Client: The target is a C6 domain-containing protein from Steinernema.

Target sequence: MFLAPALLLLLFSKTGFGCIATKNTPGPVAPTKCNQCGDNIRKHETPEDGVPRKAIERDERRQGADGCNRRVIGCDGVPNAQDLFLQWNLMEAGTTRVEGQFDRVDQELECDAQGRWTILREKEKIPITDVECMSV

Starting nanobody: QVQLVESGGGLVQAGGSLRLSCAASGFTISGYRTAWYRQAPGKEREWVAAIWGSGGITKYADSVKGRFTISRDNAKNTVYLQMNSLKPEDTAVYYCYVATERGYWGQGTQVTVSA

In silico complex, binder last:
Amino acid sequence: MFLAPALLLLLFSKTGFGCIATKNTPGPVAPTKCNQCGDNIRKHETPEDGVPRKAIERDERRQGADGCNRRVIGCDGVPNAQDLFLQWNLMEAGTTRVEGQFDRVDQELECDAQGRWTILREKEKIPITDVECMSV
Amino acid sequence: QVQLVESGGGLVQAGGSLRLSCAASGFTISGYRTAWYRQAPGKEREWVAAIWGSGGITKYADSVKGRFTISRDNAKNTVYLQMNSLKPEDTAVYYCYVATERGYWGQGTQVTVSA
Repeated sequence: MFLAPALLLLLFSKTGFGCIATKNTPGPVAPTKCNQCGDNIRKHETPEDGVPRKAIERDERRQGADGCNRRVIGCDGVPNAQDLFLQWNLMEAGTTRVEGQFDRVDQELECDAQGRWTILREKEKIPITDVECMSV
Repeated sequence: QVQLVESGGGLVQAGGSLRLSCAASGFTISGYRTAWYRQAPGKEREWVAAIWGSGGITKYADSVKGRFTISRDNAKNTVYLQMNSLKPEDTAVYYCYVATERGYWGQGTQVTVSA
């Protein structure tokens, strides 16, 4: 005859320490600025001849689990697009594209220790200052 | 190893023609936008013409429309710029750029158009 074990669910609340002071003197300068990236990417959205720019349609920030900021920049292809890509630093830092897909492209950027937005390329973090979206 | 090599430049009299080539090695060029740029002494690099992806859409700067033709030969992995009715103001170093994930520039080829 087995007695059913009573499952004791312990509900511990971490309440009860609400008297901790929250005001601090400014501490030493933090060693990293990876949560301090600004709006410092110039968007080139004006079409020119042979440079069929589109608006940047997504520009969203989040905090990563490591406390460092992430950013997603993206755009959509024109109707019946034959090409779609993001171009970085005015042809100096390459492009982001999805092979064979011209509906949507997005790139995640990371905020580095110097407070710069970067893209990881072959294990190198490349600082980003300019973006444009092109579609035809 | 990836390379882009421009060729076909030279000295030509006004009204003449040249054909530039941008030959790619280490990747397949036809999947990417290829553009020609030019830079005259003391001036900023300017866009000239582009050919796009698998669809082969072409675009031209106003200054060269009707005189220049961009084309692609996939079997030779090469993009061409046919330049007709050349003018002294077309004198420049001509570069090709291919909009890959890395972005590649060629080393340039000189075009000189004498009056």

Consultant: Nothing here comes from an assay; every structure and every effect on binding is a model's prediction.

Client: Numbering each chain sequentially, do the nanobody changes A99->E and R102->K make it stick better? In CDR3, A99 rests on target F85 and hydrogen-bonds through its backbone to target R97, while R102 salt-bridges target E122.

Consultant: No, predicted binding is far worse, and the variant has no reliable pose. Glutamate may be too large and charged to sit against F85, but the two changes cannot be separated.

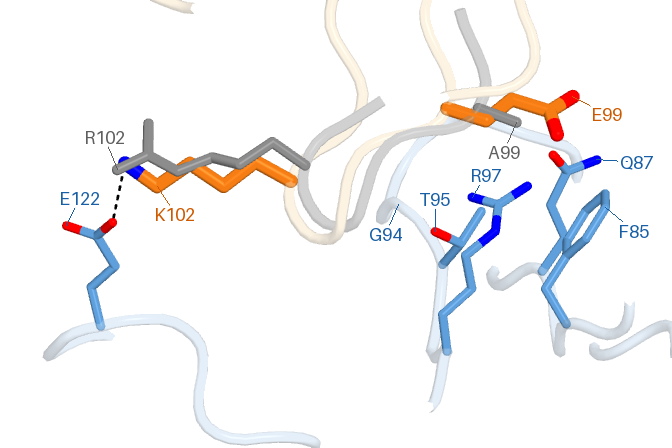
A99->E and R102->K, with old side chains gray, new ones orange, and target residues including F85, R97 and E122 blue. Only one of the repeated predictions is pictured each time, with dashes for its possible hydrogen bonds; the text counts only contacts that most of the models share.

Client: If we introduce Y32->A and R33->S in CDR1, should we expect improvement? Y32 lies against target R97; R33 touches target F85 and bonds to the backbone of target G50.

Consultant: No, expect a steep decline. S33 hydrogen-bonds to target D83, but A32 makes no lasting contact, and binder A99 loses its bond to R97. The tyrosine ring may help hold that arginine in place.

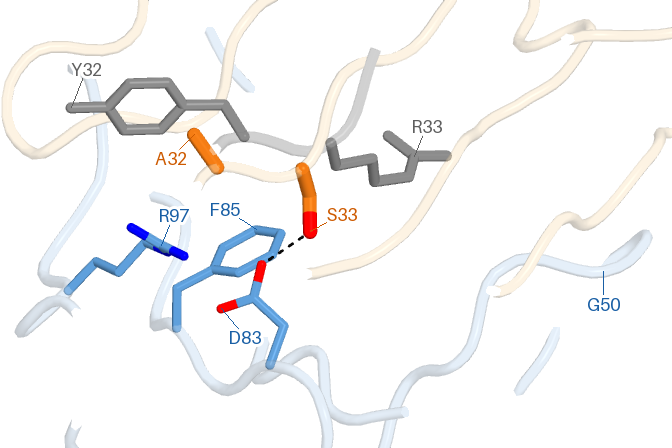
R33->S and Y32->A with target G50, D83, F85 and R97.

Client: After R33->S with R102->Y, which replaces the salt bridge partner of target E122, does the binder attach better?

Consultant: Yes, it is predicted to attach better, and this variant becomes the incumbent. S33 bonds to target D83, while Y102 lies against target R121 and E122 and hydrogen-bonds to the latter. Either change could be responsible, but the result suggests Y32->A drives the previous decline.

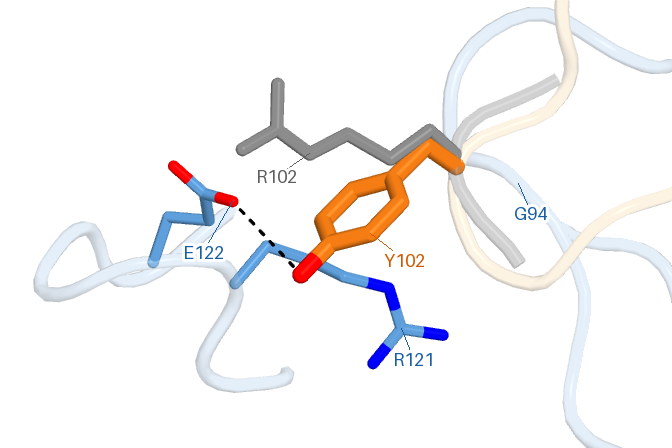
R102->Y with target G94, R121 and E122.

Client: Compared with the incumbent, does Y32->V with G56->D improve binding? Y32 leans on target R97, and G56 in CDR2 only grazes target Q82.

Consultant: No, predicted binding falls sharply, with no dependable pose to inspect. Valine may be a poor substitute for the broad ring, though the added acid could also hurt.

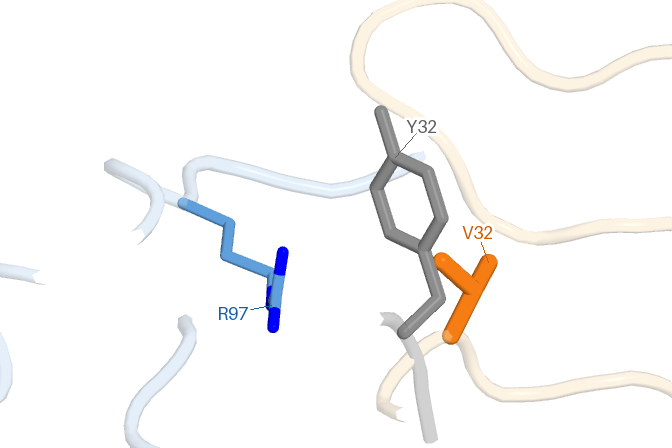
Y32->V with target R97.

Client: Do Y97->H and E101->Y make it stick better? In CDR3, Y97 hydrogen-bonds to target Q87 and presses against it and M91. The backbone of E101 bonds to target T95 and R121.

Consultant: No, they make predicted binding much worse. Y101 still engages T95 and R121, but H97 keeps only M91, and binder T100 loses its backbone pairing with T95. Histidine may be too short to reach Q87.

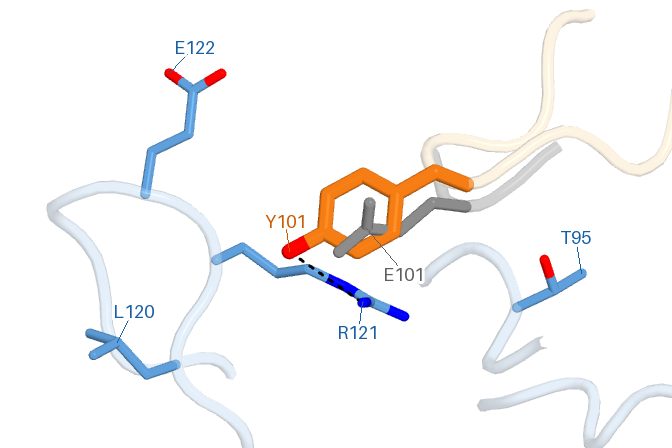
E101->Y with target T95, L120, R121 and E122.

Client: If we introduce E101->T alone, at that same contact with target T95 and R121, should we expect improvement?

Consultant: No, expect a decline. T101 keeps the backbone pairing with T95 and touches R121, but its backbone bond to R121 is gone. That loss, perhaps along with removing a negative charge near arginine, seems to outweigh a new bond from binder G31 to target R97.

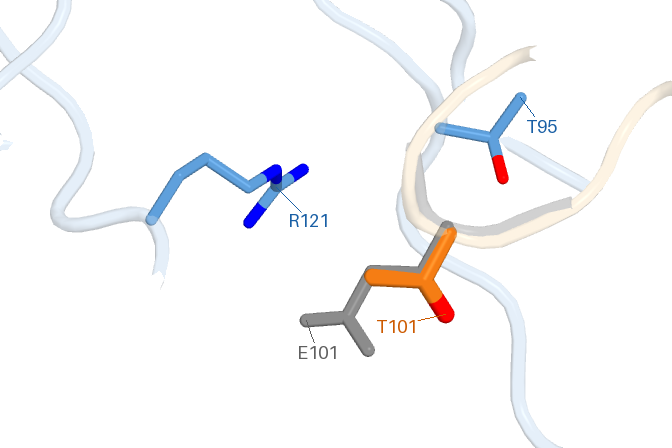
E101->T with target T95 and R121.

Client: I57 in CDR2 sits against target Q82. After I57->V, does the binder attach better?

Consultant: No, it is predicted to attach about as before, so I57 stays. Valine also reaches Q82, suggesting that isoleucine's extra carbon adds little.

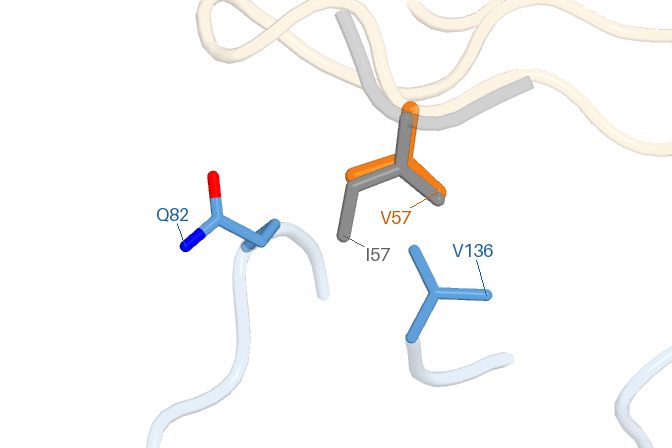
I57->V with target Q82 and V136.

Client: Against the incumbent, does Y97->L improve binding? It replaces the ring touching target Q87 and M91.

Consultant: No, predicted binding drops heavily. Leucine keeps M91 but loses Q87, and binder T100, E101 and Y102 each lose a hydrogen bond. The tyrosine's reach and hydroxyl probably help position CDR3 as a whole.

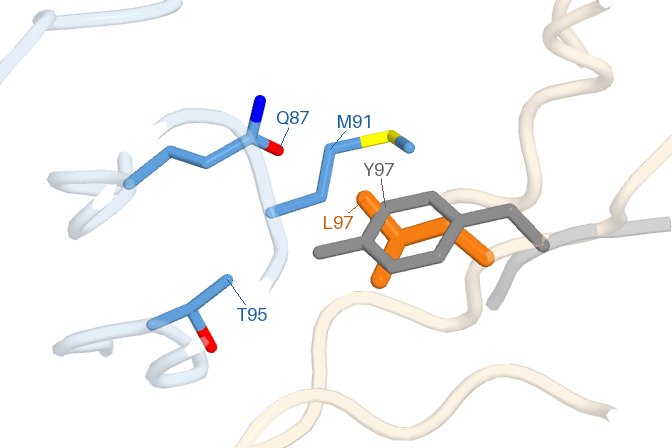
Y97->L with target Q87, M91 and T95.

Client: Do S33->D and G55->N make it stick better? S33 bonds to target D83, and G55 in CDR2 just brushes target Q82.

Consultant: No, predicted binding is far worse, and no convincing pose emerges. Aspartate beside D83 would plausibly be repelled, although losing a flexible glycine may contribute.

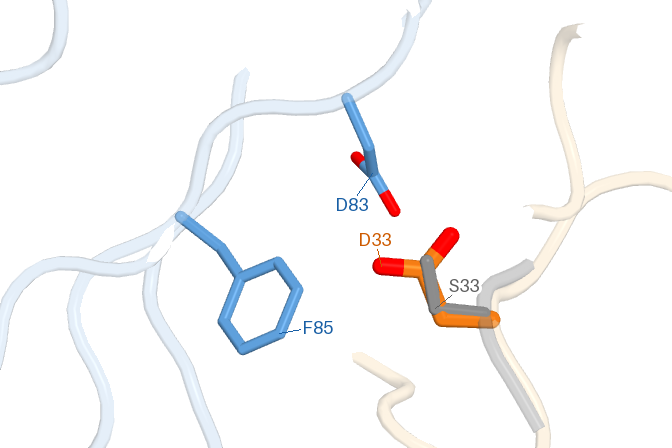
S33->D, laid onto the earlier design's pose, with target D83 and F85.

Client: If we introduce S33->M and K59->H, should we expect improvement? S33 has that bond to target D83, while K59 in CDR2 hardly reaches target G50.

Consultant: Yes, improvement is expected, and both changes join the incumbent. M33 gives up the bond and settles against target F85, while H59 meets target P52 and V136. Covering these nonpolar side chains probably helps, though neither change can take sole credit.

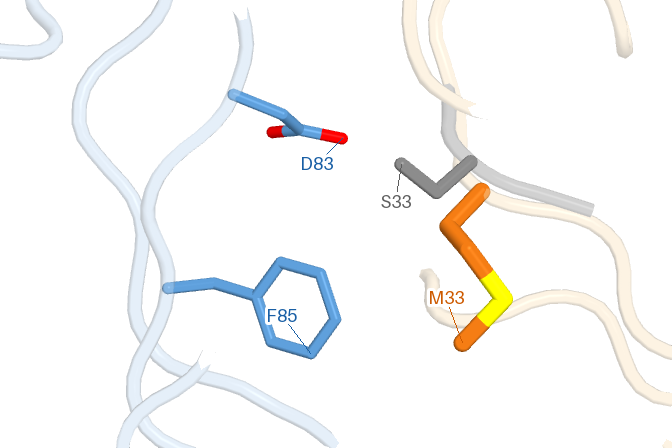
S33->M with target D83 and F85.

Client: W52 in CDR2 covers target P52, D83, F85, M134 and V136. After W52->F, does the binder attach better?

Consultant: Yes, it is predicted to attach better, making this the incumbent. Phenylalanine keeps all those partners except M134. The contacts alone do not explain the gain; perhaps the smaller ring fits this mostly hydrophobic patch more comfortably.

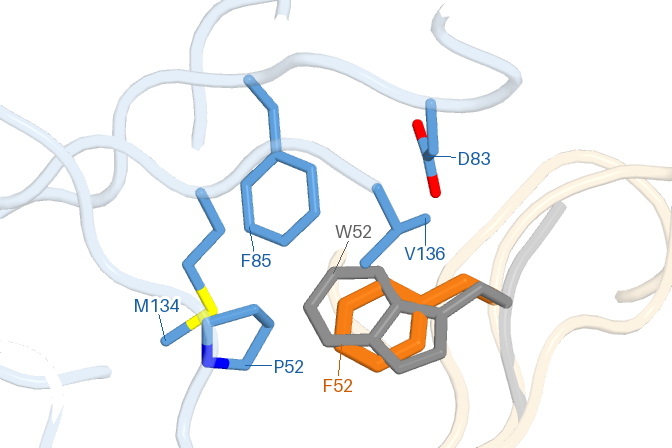
W52->F with target P52, D83, F85, M134 and V136.

Client: Compared with that incumbent, does Y97->L with E101->D improve binding? Y97 engages target Q87 and M91, and E101's backbone holds target T95 and R121.

Consultant: No, predicted binding declines greatly. L97 retains only M91, D101 retains only T95, and binder A99 leaves target F85. Since Y97->L is damaging alone, the shorter acid's share is unclear.

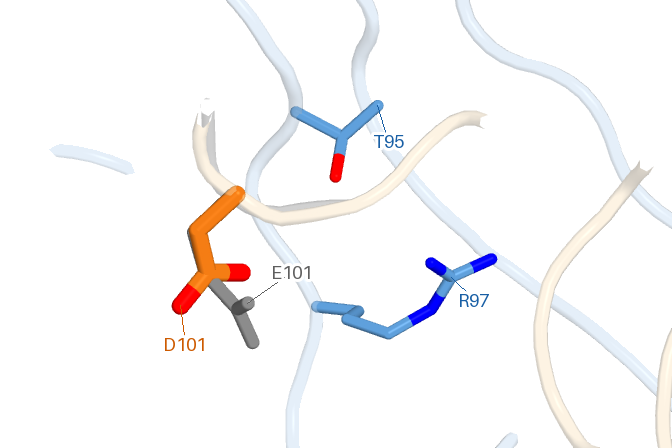
E101->D with target T95 and R97.

Client: Does Y102->F make it stick better? Y102 both touches target E122 and hydrogen-bonds to it.

Consultant: No, predicted binding stays roughly where it is, and Y102 remains. Phenylalanine lies against E122 without the bond, so the hydroxyl appears dispensable here.

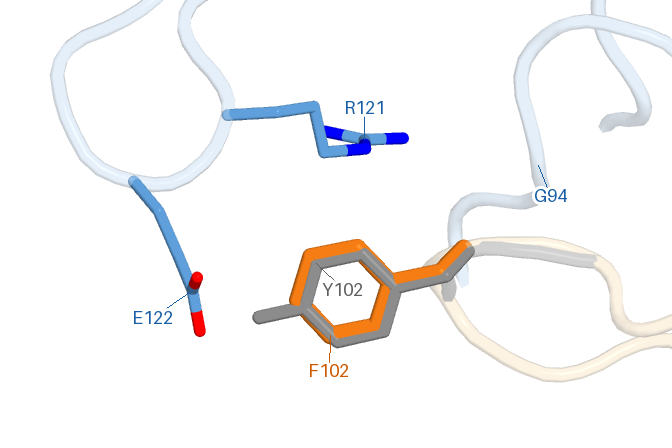
Y102->F with target G94, R121 and E122.

Client: If we introduce Y97->V, putting a small branched side chain where the ring meets target Q87 and M91, should we expect improvement?

Consultant: No, expect a decline. V97 touches M91 but not Q87, and binder Y37 loses M91. A new salt bridge from binder R45 to target E92 apparently cannot compensate.

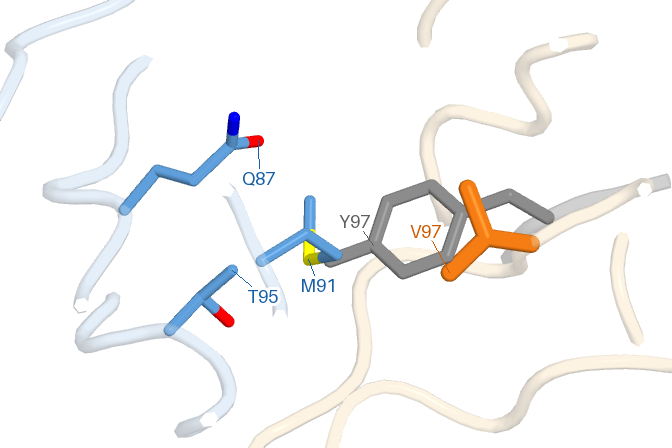
Y97->V with target Q87, M91 and T95.

Client: H59 bonds to the backbone of target G50 and touches target P52 and V136. After H59->L, does the binder attach better?

Consultant: No, predicted attachment is about as before, so H59 stays. Leucine keeps only P52, which suggests the histidine's other contacts are not essential.

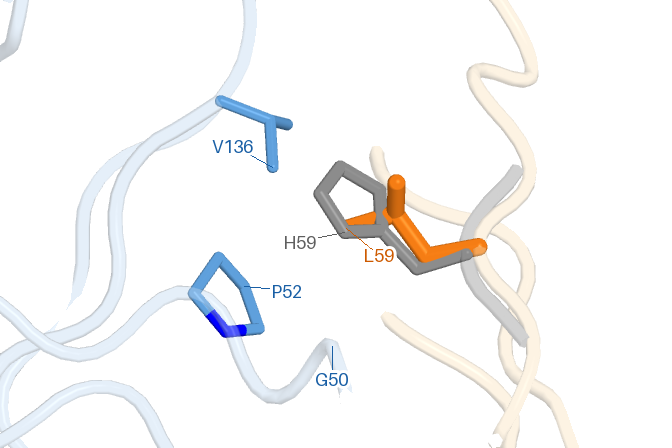
H59->L with target G50, P52 and V136.

Client: Against the incumbent, does G53->H with Y102->L improve binding? In CDR2, G53's backbone bonds to target D83, while Y102 engages target E122.

Consultant: No, predicted binding declines. H53 touches target D83 and F102, and binder L102 touches target R121 and E122, but both hydrogen bonds disappear. Binder F52 also leaves target F85, so bulk at 53 may displace its neighbour, though losing the ring at 102 could matter too.

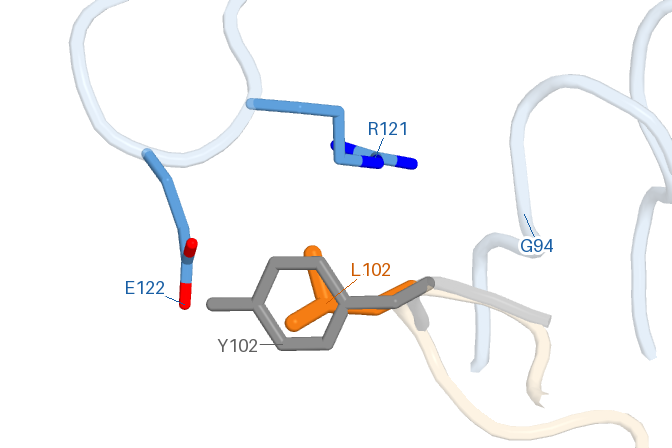
Y102->L with target G94, R121 and E122.

Client: Does G55->S make it stick better? G55 only skims target Q82.

Consultant: No, predicted binding is essentially level, and G55 stays. Serine makes fuller contact with Q82, but that seems to be worth little.

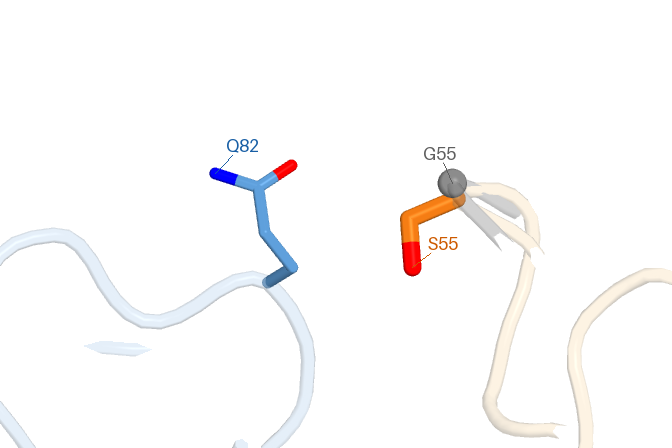
G55->S with target Q82.

Client: If we introduce Y97->K and G103->I in CDR3, should we expect improvement? Y97 holds target Q87 and M91, while G103 scarcely meets target G94.

Consultant: No, expect a large decline. K97 bonds to M91's backbone and salt-bridges target E92, and I103 touches target E92 and A93. Yet Q87 is released, binder E101 loses its pairing with target T95, and binder W105 leaves M91. The new contacts probably come at the cost of CDR3's alignment.

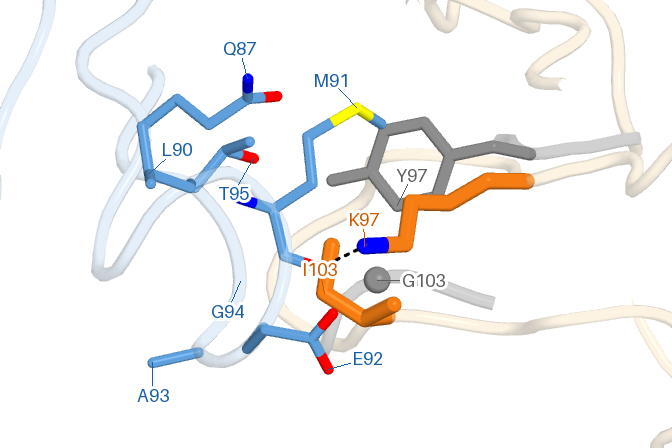
Y97->K and G103->I with target residues including Q87, M91, E92, A93 and T95.

Client: Which design is best overall?

Consultant: The incumbent carrying R33->M, W52->F, K59->H and R102->Y. It is predicted to bind far better than the start, with a confidently modelled interface.

Its sequence: QVQLVESGGGLVQAGGSLRLSCAASGFTISGYMTAWYRQAPGKEREWVAAIFGSGGITHYADSVKGRFTISRDNAKNTVYLQMNSLKPEDTAVYYCYVATEYGYWGQGTQVTVSA

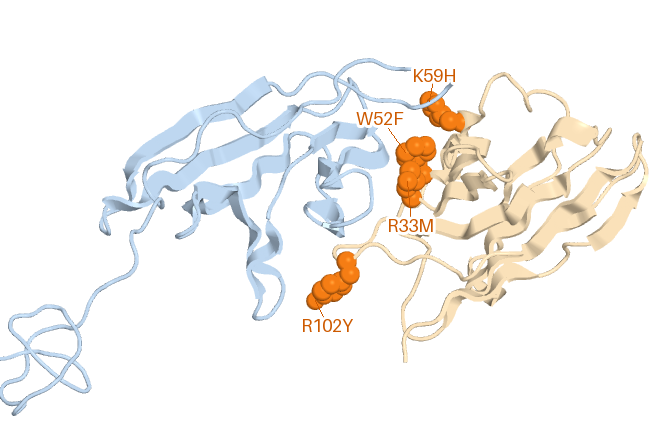
The whole final complex, with the target pale blue, the binder pale orange and side chains that differ from the start as orange spheres.

Client: What does this target want from a binder?

Consultant: The predictions favor tyrosine at binder position 97, reaching both target Q87 and M91; every variant replacing it fares worse. Framework Y37 and W105 also rest on M91. They favor keeping the backbones of binder T100 and E101 paired with target T95, with glutamate retained at 101. A small A99 and the Y32 ring against target R97 also look worth keeping, though that evidence comes from paired changes.

On the nonpolar patch of target P52, F85 and V136, they favor phenylalanine over tryptophan at binder 52, and methionine at 33 together with histidine or leucine at 59. Binder 102 can offer tyrosine or phenylalanine to target E122, while 57 tolerates valine and 55 serine.

Less certainly, they argue against acids at binder 33 or 99 and bulk at 53. Above all, avoid trading the bonds to target Q87 and T95 for new contacts elsewhere.